# Fitting a nanobody to the response regulator MtrA

The target, the bacterial DNA-binding response regulator MtrA: MHTPLILIVDDENRLRELIQRYLIQAGFRVAHAGDGLSALAQARTLRPDLIILDLMLPALDGFEVCRQLRTFSDAYILMLTAKVEEPDRVKGLEVGADDYLVKPFSPRELVARVRAMFRRPRQSGYIDEPSTMTVGPLTIDSESHTVRLDGVPINLTPLEYRLLTILAAAPGRVFSRAQLLDQVWGNNYFGDEHVLEVHIANLRKKLGDDPARPRFIFTVRSVGYRFGERT

The starting binder, a nanobody: QVKLEESGGGLVQAGGSLRLSCAASGSISSLDDVGWFRQAPGKEREFVADIDISDGDTYYADSVKGRFTIYRDNYKNTVYLQMNSLKPEDTAVYYCNAVRVDLLDAYWGQGTQVTVSS

Residues are numbered sequentially along each chain, not by an antibody scheme. The site on MtrA is mostly helical. It mixes charged side chains (Arg14, Glu17, Arg21, Arg108) and polar Gln25 with the more hydrophobic Leu15, Leu18, Tyr22, Ile24 and Pro107. The nanobody meets it with its framework and all three binding loops, CDR1, CDR2 and CDR3.

Every structure and binding effect described here is computed rather than measured.

## Step 1: Asp33 to Ser

What happens if the binder's Asp33, in CDR1, becomes a small, neutral serine?

Prediction: The variant scores far below the starting design and is dropped. Asp33 lies against target Tyr22, hydrogen-bonds to it and forms a salt bridge with target Arg108. With serine, no reliable bound arrangement emerges, plausibly because it lacks both the reach and the charge for these contacts.

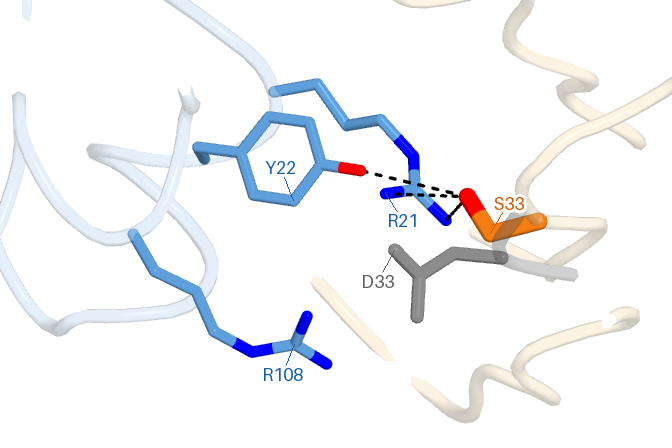
Binder Asp33 to Ser, with the old side chain gray, the new one orange, and target Arg21, Tyr22 and Arg108 blue. Dashes in these pictures mark polar contacts in a single prediction; the discussion ignores those that don't recur across predictions.

## Step 2: Val34 to Ile and Val101 to Arg

How does the binder fare with isoleucine at 34 in CDR1 and arginine at 101 in CDR3?

Prediction: It is a poorer predicted binder, so the starting design stays. Val34 only grazes target Arg21, while Val101 rests on target Pro107. The variant cannot be placed with confidence. A positive charge may suit this arginine-rich site badly, but neither change is tested alone.

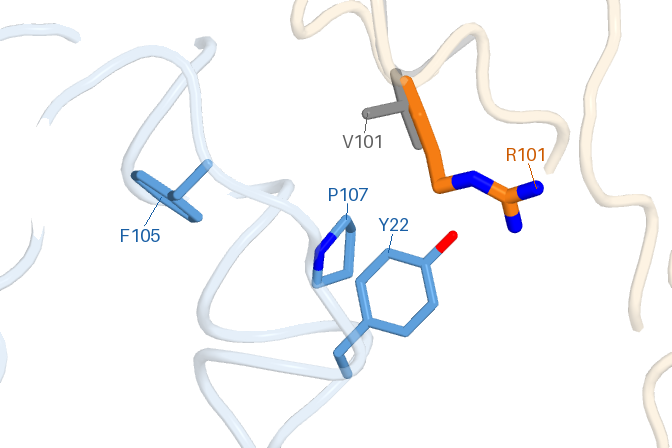
Binder Val101 to Arg, with target Tyr22, Phe105 and Pro107.

## Step 3: Tyr59 to Gln

What comes of trading the binder's aromatic Tyr59, in CDR2, for glutamine?

Prediction: The change is predicted to be tolerated, without a gain, and is not kept. Tyrosine brushes target Gln25 and Arg108, whereas glutamine settles against Gln25 and hydrogen-bonds to it. A new hydrogen bond need not pay, since both partners give up bonds to water.

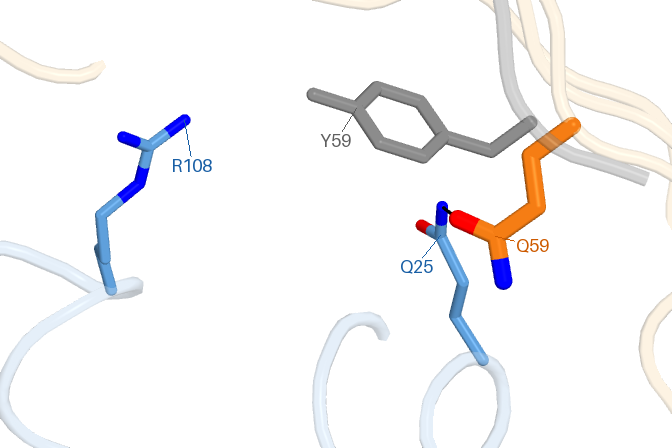
Binder Tyr59 to Gln, with target Gln25 and Arg108.

## Step 4: Val99 to Arg and Leu104 to Glu

What if two hydrophobic residues in the binder's CDR3 become charged, Val99 as arginine and Leu104 as glutamate?

Prediction: Predicted affinity decreases sharply, and both changes are discarded. Val99 nestles among target Leu18, Arg21 and Tyr22, and Leu104 skims target Arg14, Leu15 and Leu18. The variant yields no trustworthy complex. Burying charge against these leucines is probably costly, though either change could be responsible.

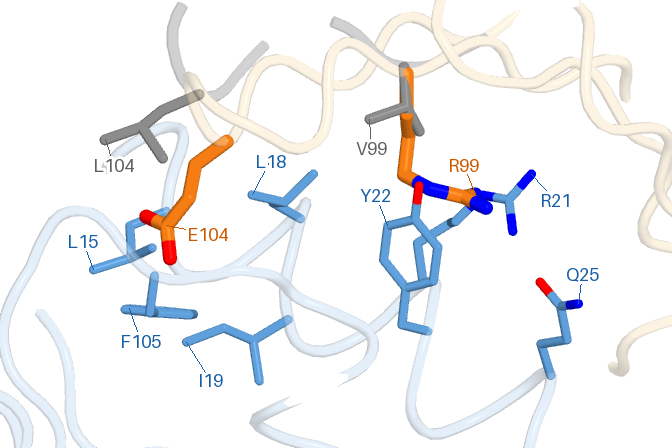
Binder Val99 to Arg and Leu104 to Glu, laid onto the earlier design's pose, with target Leu15, Leu18, Arg21 and Tyr22 among the residues drawn.

## Step 5: Asp55 to Ser

Does it matter if the binder's Asp55, in CDR2, becomes serine?

Prediction: The change is predicted to be advantageous, and Ser55 joins the best design so far. Neither side chain makes lasting contact with MtrA, so the contacts do not explain the gain.

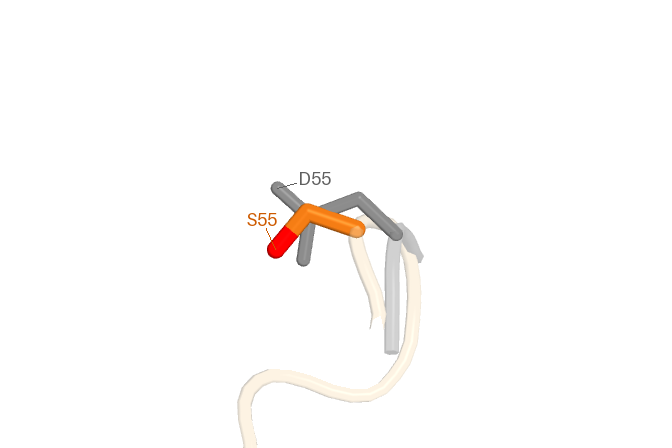
Binder Asp55 to Ser, with no target residue near enough to draw.

## Step 6: Asn97 to Gln

What follows when the binder's Asn97, in CDR3, grows by one carbon into glutamine?

Prediction: The variant scores far below the best design so far, and Asn97 stays. Asparagine sits against target Arg21 and hydrogen-bonds to it; with glutamine, the binder's placement becomes uncertain. Both carry an amide, which suggests that length is the difficulty.

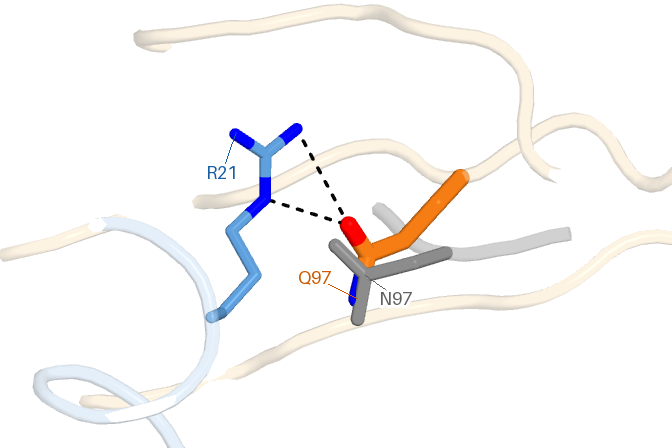
Binder Asn97 to Gln, with target Arg21.

## Step 7: Val101 to Leu

How does a larger leucine compare with the binder's Val101?

Prediction: Predicted affinity is about level, so valine remains. Leucine covers target Pro107 as valine does. Elsewhere, binder Leu104 and Trp108 gain packing against target Leu18 and Arg21 respectively, while binder Tyr59 loses it against target Arg108. These shifts may cancel.

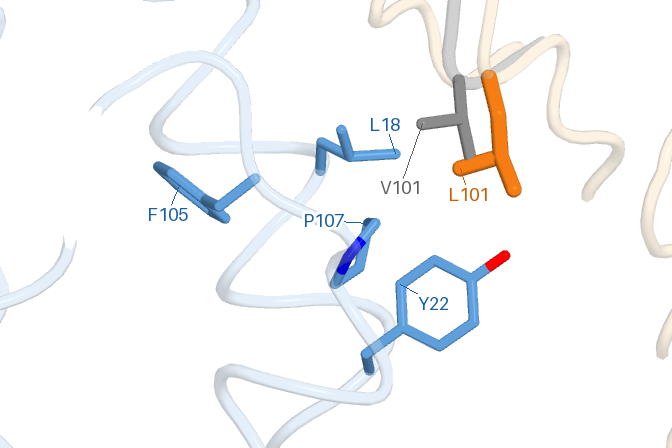
Binder Val101 to Leu, with target Leu18, Tyr22, Phe105 and Pro107.

## Step 8: Asp33 to Ser and Asp52 to Asn

What does serine at binder position 33 do alongside asparagine at 52, in CDR2?

Prediction: The pair is predicted to be severely damaging and is rejected. It removes Asp33, the partner of target Tyr22, and both aspartates' salt bridges to target Arg108. No credible bound position is found. Ser33 alone causes a large drop in step 1, so the effect of Asn52 is unknown.

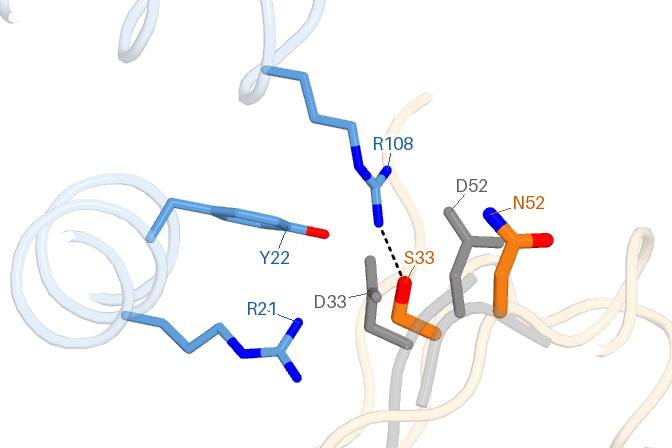
Binder Asp33 to Ser and Asp52 to Asn, with target Arg21, Tyr22 and Arg108.

## Step 9: Asp105 to Glu

And if the binder's Asp105, in CDR3, lengthens to glutamate?

Prediction: Predicted affinity increases, and Glu105 is carried forward. Both acids form a salt bridge with target Arg14. The longer side chain may reach it with less strain, although the contacts themselves show no difference.

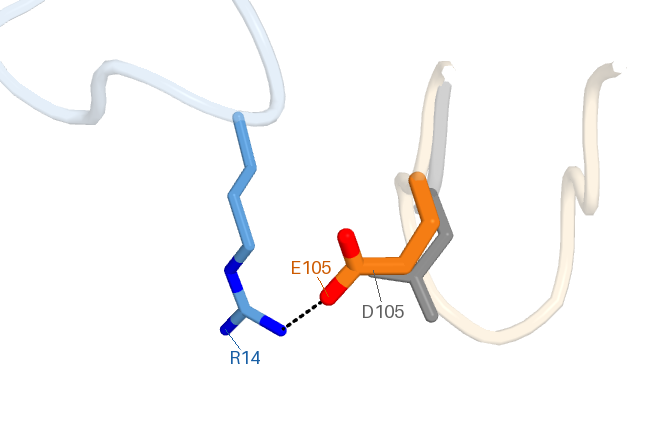
Binder Asp105 to Glu, with target Arg14.

## Step 10: Asp50 to Leu and Val101 to Tyr

What results from giving the binder leucine at 50, in CDR2, and tyrosine at 101?

Prediction: By the model, this variant is far less likely to bind, and it is set aside. Asp50 pairs with the charge of target Arg21 and lies against target Gln25, while Val101 covers target Pro107. No dependable complex forms. Leucine may leave Arg21 short of a polar partner, or tyrosine may crowd its neighbours.

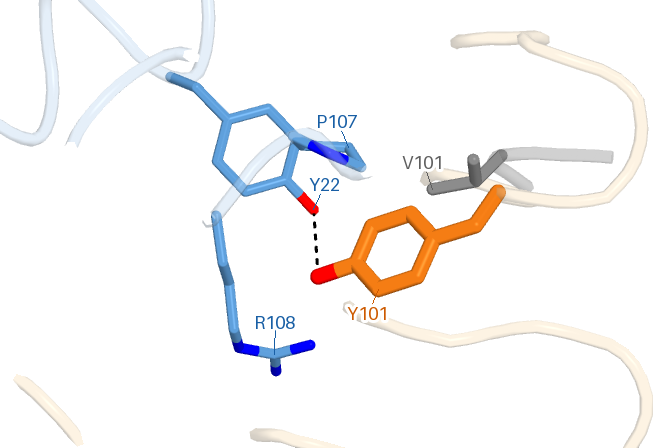
Binder Val101 to Tyr, with target Tyr22, Pro107 and Arg108.

## Step 11: Asp33 to Asn

How does asparagine, similar in shape but uncharged, serve in place of the binder's Asp33?

Prediction: It gives a poorer predicted binder, so aspartate stays. Asn33 keeps the hydrogen bond to target Tyr22 but loses the packing, and new contacts by binder Leu104, Glu105 and Trp108 do not compensate. Attraction to target Arg108 may also matter, though the best design so far shows no salt bridge from Asp33 at this stage.

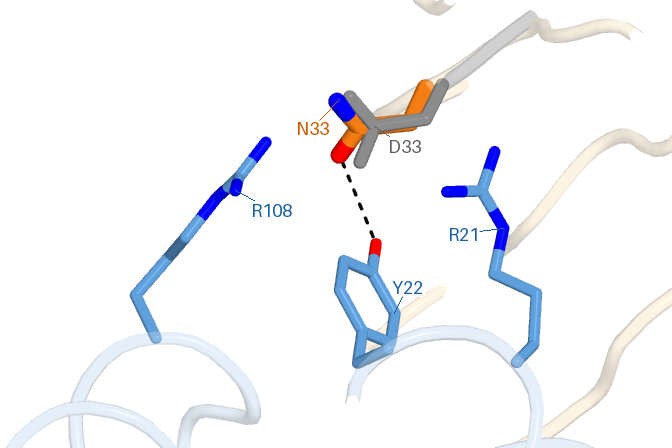
Binder Asp33 to Asn, with target Arg21, Tyr22 and Arg108.

## Step 12: Ser54 to Gly

What is the effect of paring the binder's Ser54, in CDR2, down to glycine?

Prediction: The variant scores level with the best design so far and is not adopted. Neither residue engages MtrA steadily, which fits the neutral result.

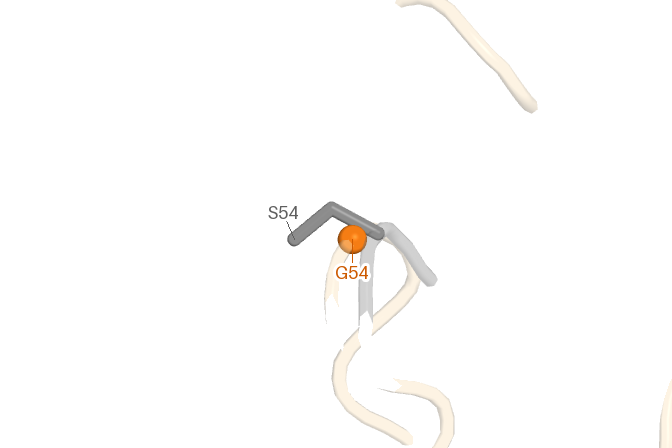
Binder Ser54 to Gly, with no target residue near enough to draw.

## Step 13: Leu104 to Met and Ala106 to Leu

Where do methionine at 104 and leucine at 106, both in CDR3, leave the binder?

Prediction: It is a better predicted binder, and both changes are kept. Leu104 makes only glancing contacts, whereas Met104 rests on target Leu15. Ala106 has no steady partner, but Leu106 reaches target Glu17, Leu18 and Arg21. Binder Asn97 loses its packing against Arg21 while keeping the hydrogen bond. Together, the changes probably bury more nonpolar surface, including the carbon stems of charged side chains.

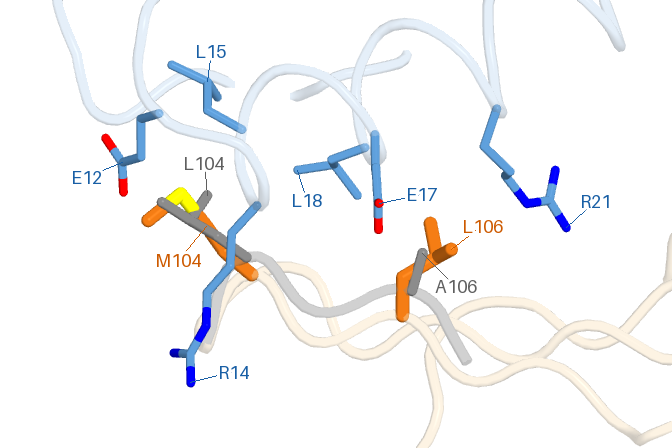
Binder Leu104 to Met and Ala106 to Leu, with target Glu12, Arg14, Leu15, Glu17, Leu18 and Arg21.

## Step 14: Asp102 to Gly and Met104 to Leu

What if the binder's Met104 returns to leucine while nearby Asp102 becomes glycine?

Prediction: The pair is predicted to be tolerated, and the best design so far is unchanged. Position 102 has no stable target contact either way, and position 104 exchanges target Leu15 for Arg14. This hints that Leu106 matters more in the previous gain, though the accompanying glycine prevents a clean comparison.

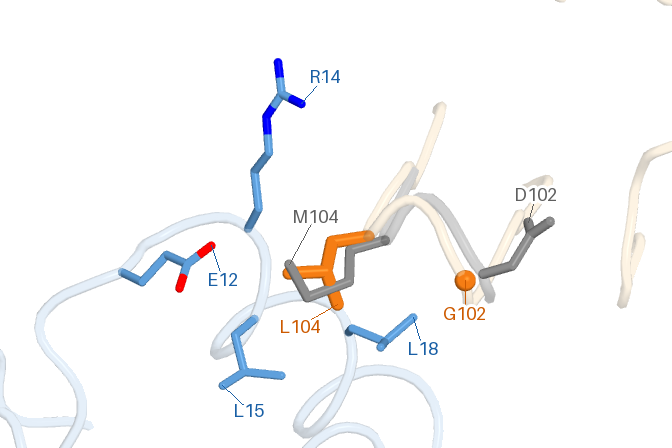
Binder Asp102 to Gly and Met104 to Leu, with target Glu12, Arg14, Leu15 and Leu18.

## Step 15: Val99 to Asp

How does MtrA receive an aspartate in place of the binder's Val99?

Prediction: Predicted affinity decreases, and valine is retained. Val99 here lies against target Arg21 and Tyr22. Aspartate touches target Leu18 and Tyr22 and hydrogen-bonds to the latter, while binder Phe37 loses contact with target Ile24. The new bond probably cannot repay the cost of partly burying a charge.

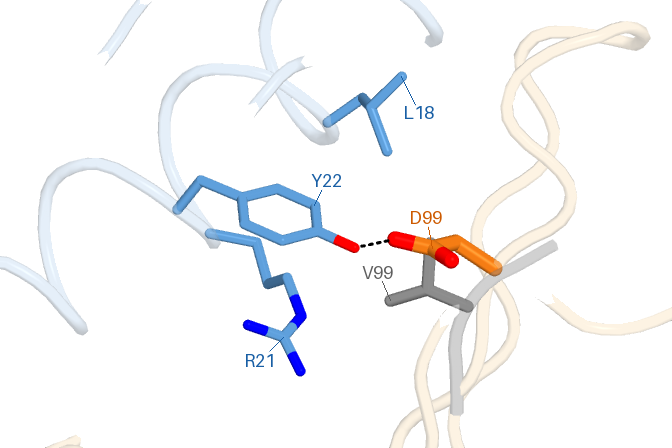
Binder Val99 to Asp, with target Leu18, Arg21 and Tyr22.

## Step 16: Asp50 to Asn and Val101 to Pro

What happens with asparagine at binder position 50 and proline at 101?

Prediction: By the model, binding is about as likely as before, and neither change is kept. Asn50 replaces salt bridges to target Arg21 and Arg108 with a hydrogen bond to Arg21, and still meets target Gln25. Pro101 keeps target Pro107 and adds Leu18. Binder Asp33 and Tyr59 lose their hold on Arg108, but binder Glu44 gains a salt bridge to target Arg29, and Met104 reaches target Arg14. Gains and losses seem to balance.

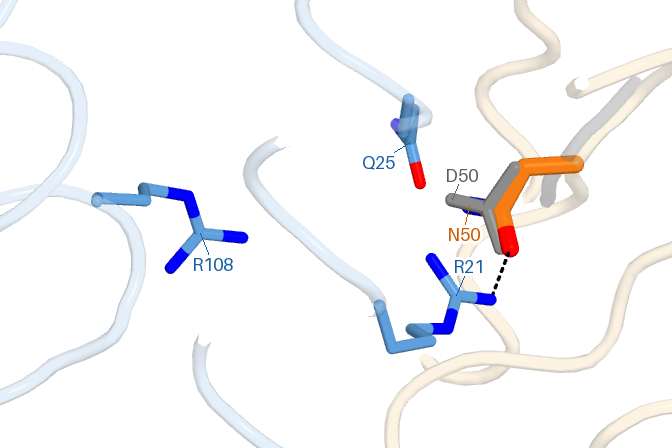
Binder Asp50 to Asn, with target Arg21, Gln25 and Arg108.

## Step 17: Tyr59 to Val and Asn97 to Val

How does the binder respond when Tyr59 and Asn97 both become valine?

Prediction: The pair is predicted to be strongly damaging and is dropped. Tyr59 now leans on target Arg108, and Asn97 hydrogen-bonds to target Arg21. The variant has no convincing placement. Valine's side chain cannot make that bond, a plausible cause, though losing the tyrosine may contribute.

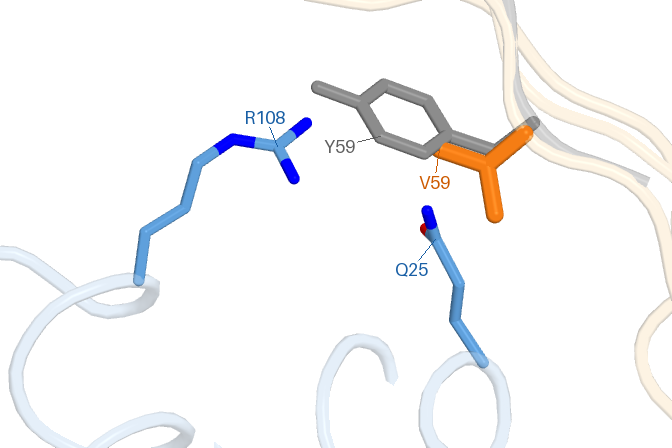
Binder Tyr59 to Val, laid onto the earlier design's pose, with target Gln25 and Arg108.

## The resulting design

The best design overall comes from step 13 and carries Asp55 to Ser, Leu104 to Met, Asp105 to Glu and Ala106 to Leu. It is a far better predicted binder than the start, with moderate confidence in its modelled interface.

Its sequence: QVKLEESGGGLVQAGGSLRLSCAASGSISSLDDVGWFRQAPGKEREFVADIDISSGDTYYADSVKGRFTIYRDNYKNTVYLQMNSLKPEDTAVYYCNAVRVDLMELYWGQGTQVTVSS

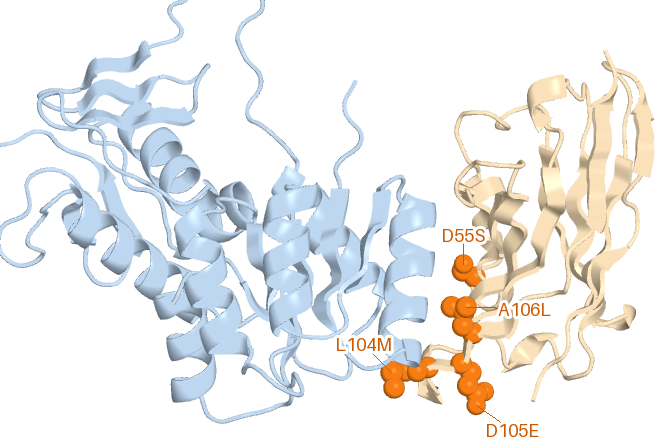
The whole final complex, with the target pale blue, the binder pale orange and the side chains that differ from the start as orange spheres.

## What MtrA wants from a binder

The predictions favor well-fitted polar partners around target Arg21, Tyr22 and Arg108. On the binder, that means aspartate at 33, asparagine at 97, and aspartate at 50, where asparagine is tolerated alongside Pro101. Binder Asp52 adds a salt bridge to Arg108. Glutamate is preferred to aspartate at 105, although its bridge to target Arg14 is not among the final contacts, and Ser55 is favored for no evident reason.

Around this polar core, the predictions favor hydrophobic binder residues: valine at 99, a modest nonpolar side chain at 101 over target Pro107, and methionine or leucine at 104 with leucine at 106 along the target helix. Framework Phe37 and Phe47, never varied, cover target Ile24.

They argue against shrinking or neutralizing binder Asp33, lengthening Asn97 and putting charge at 99. Leucine at 50, valine at 97, and arginine or tyrosine at 101 also look worth avoiding, though each is seen only together with another change.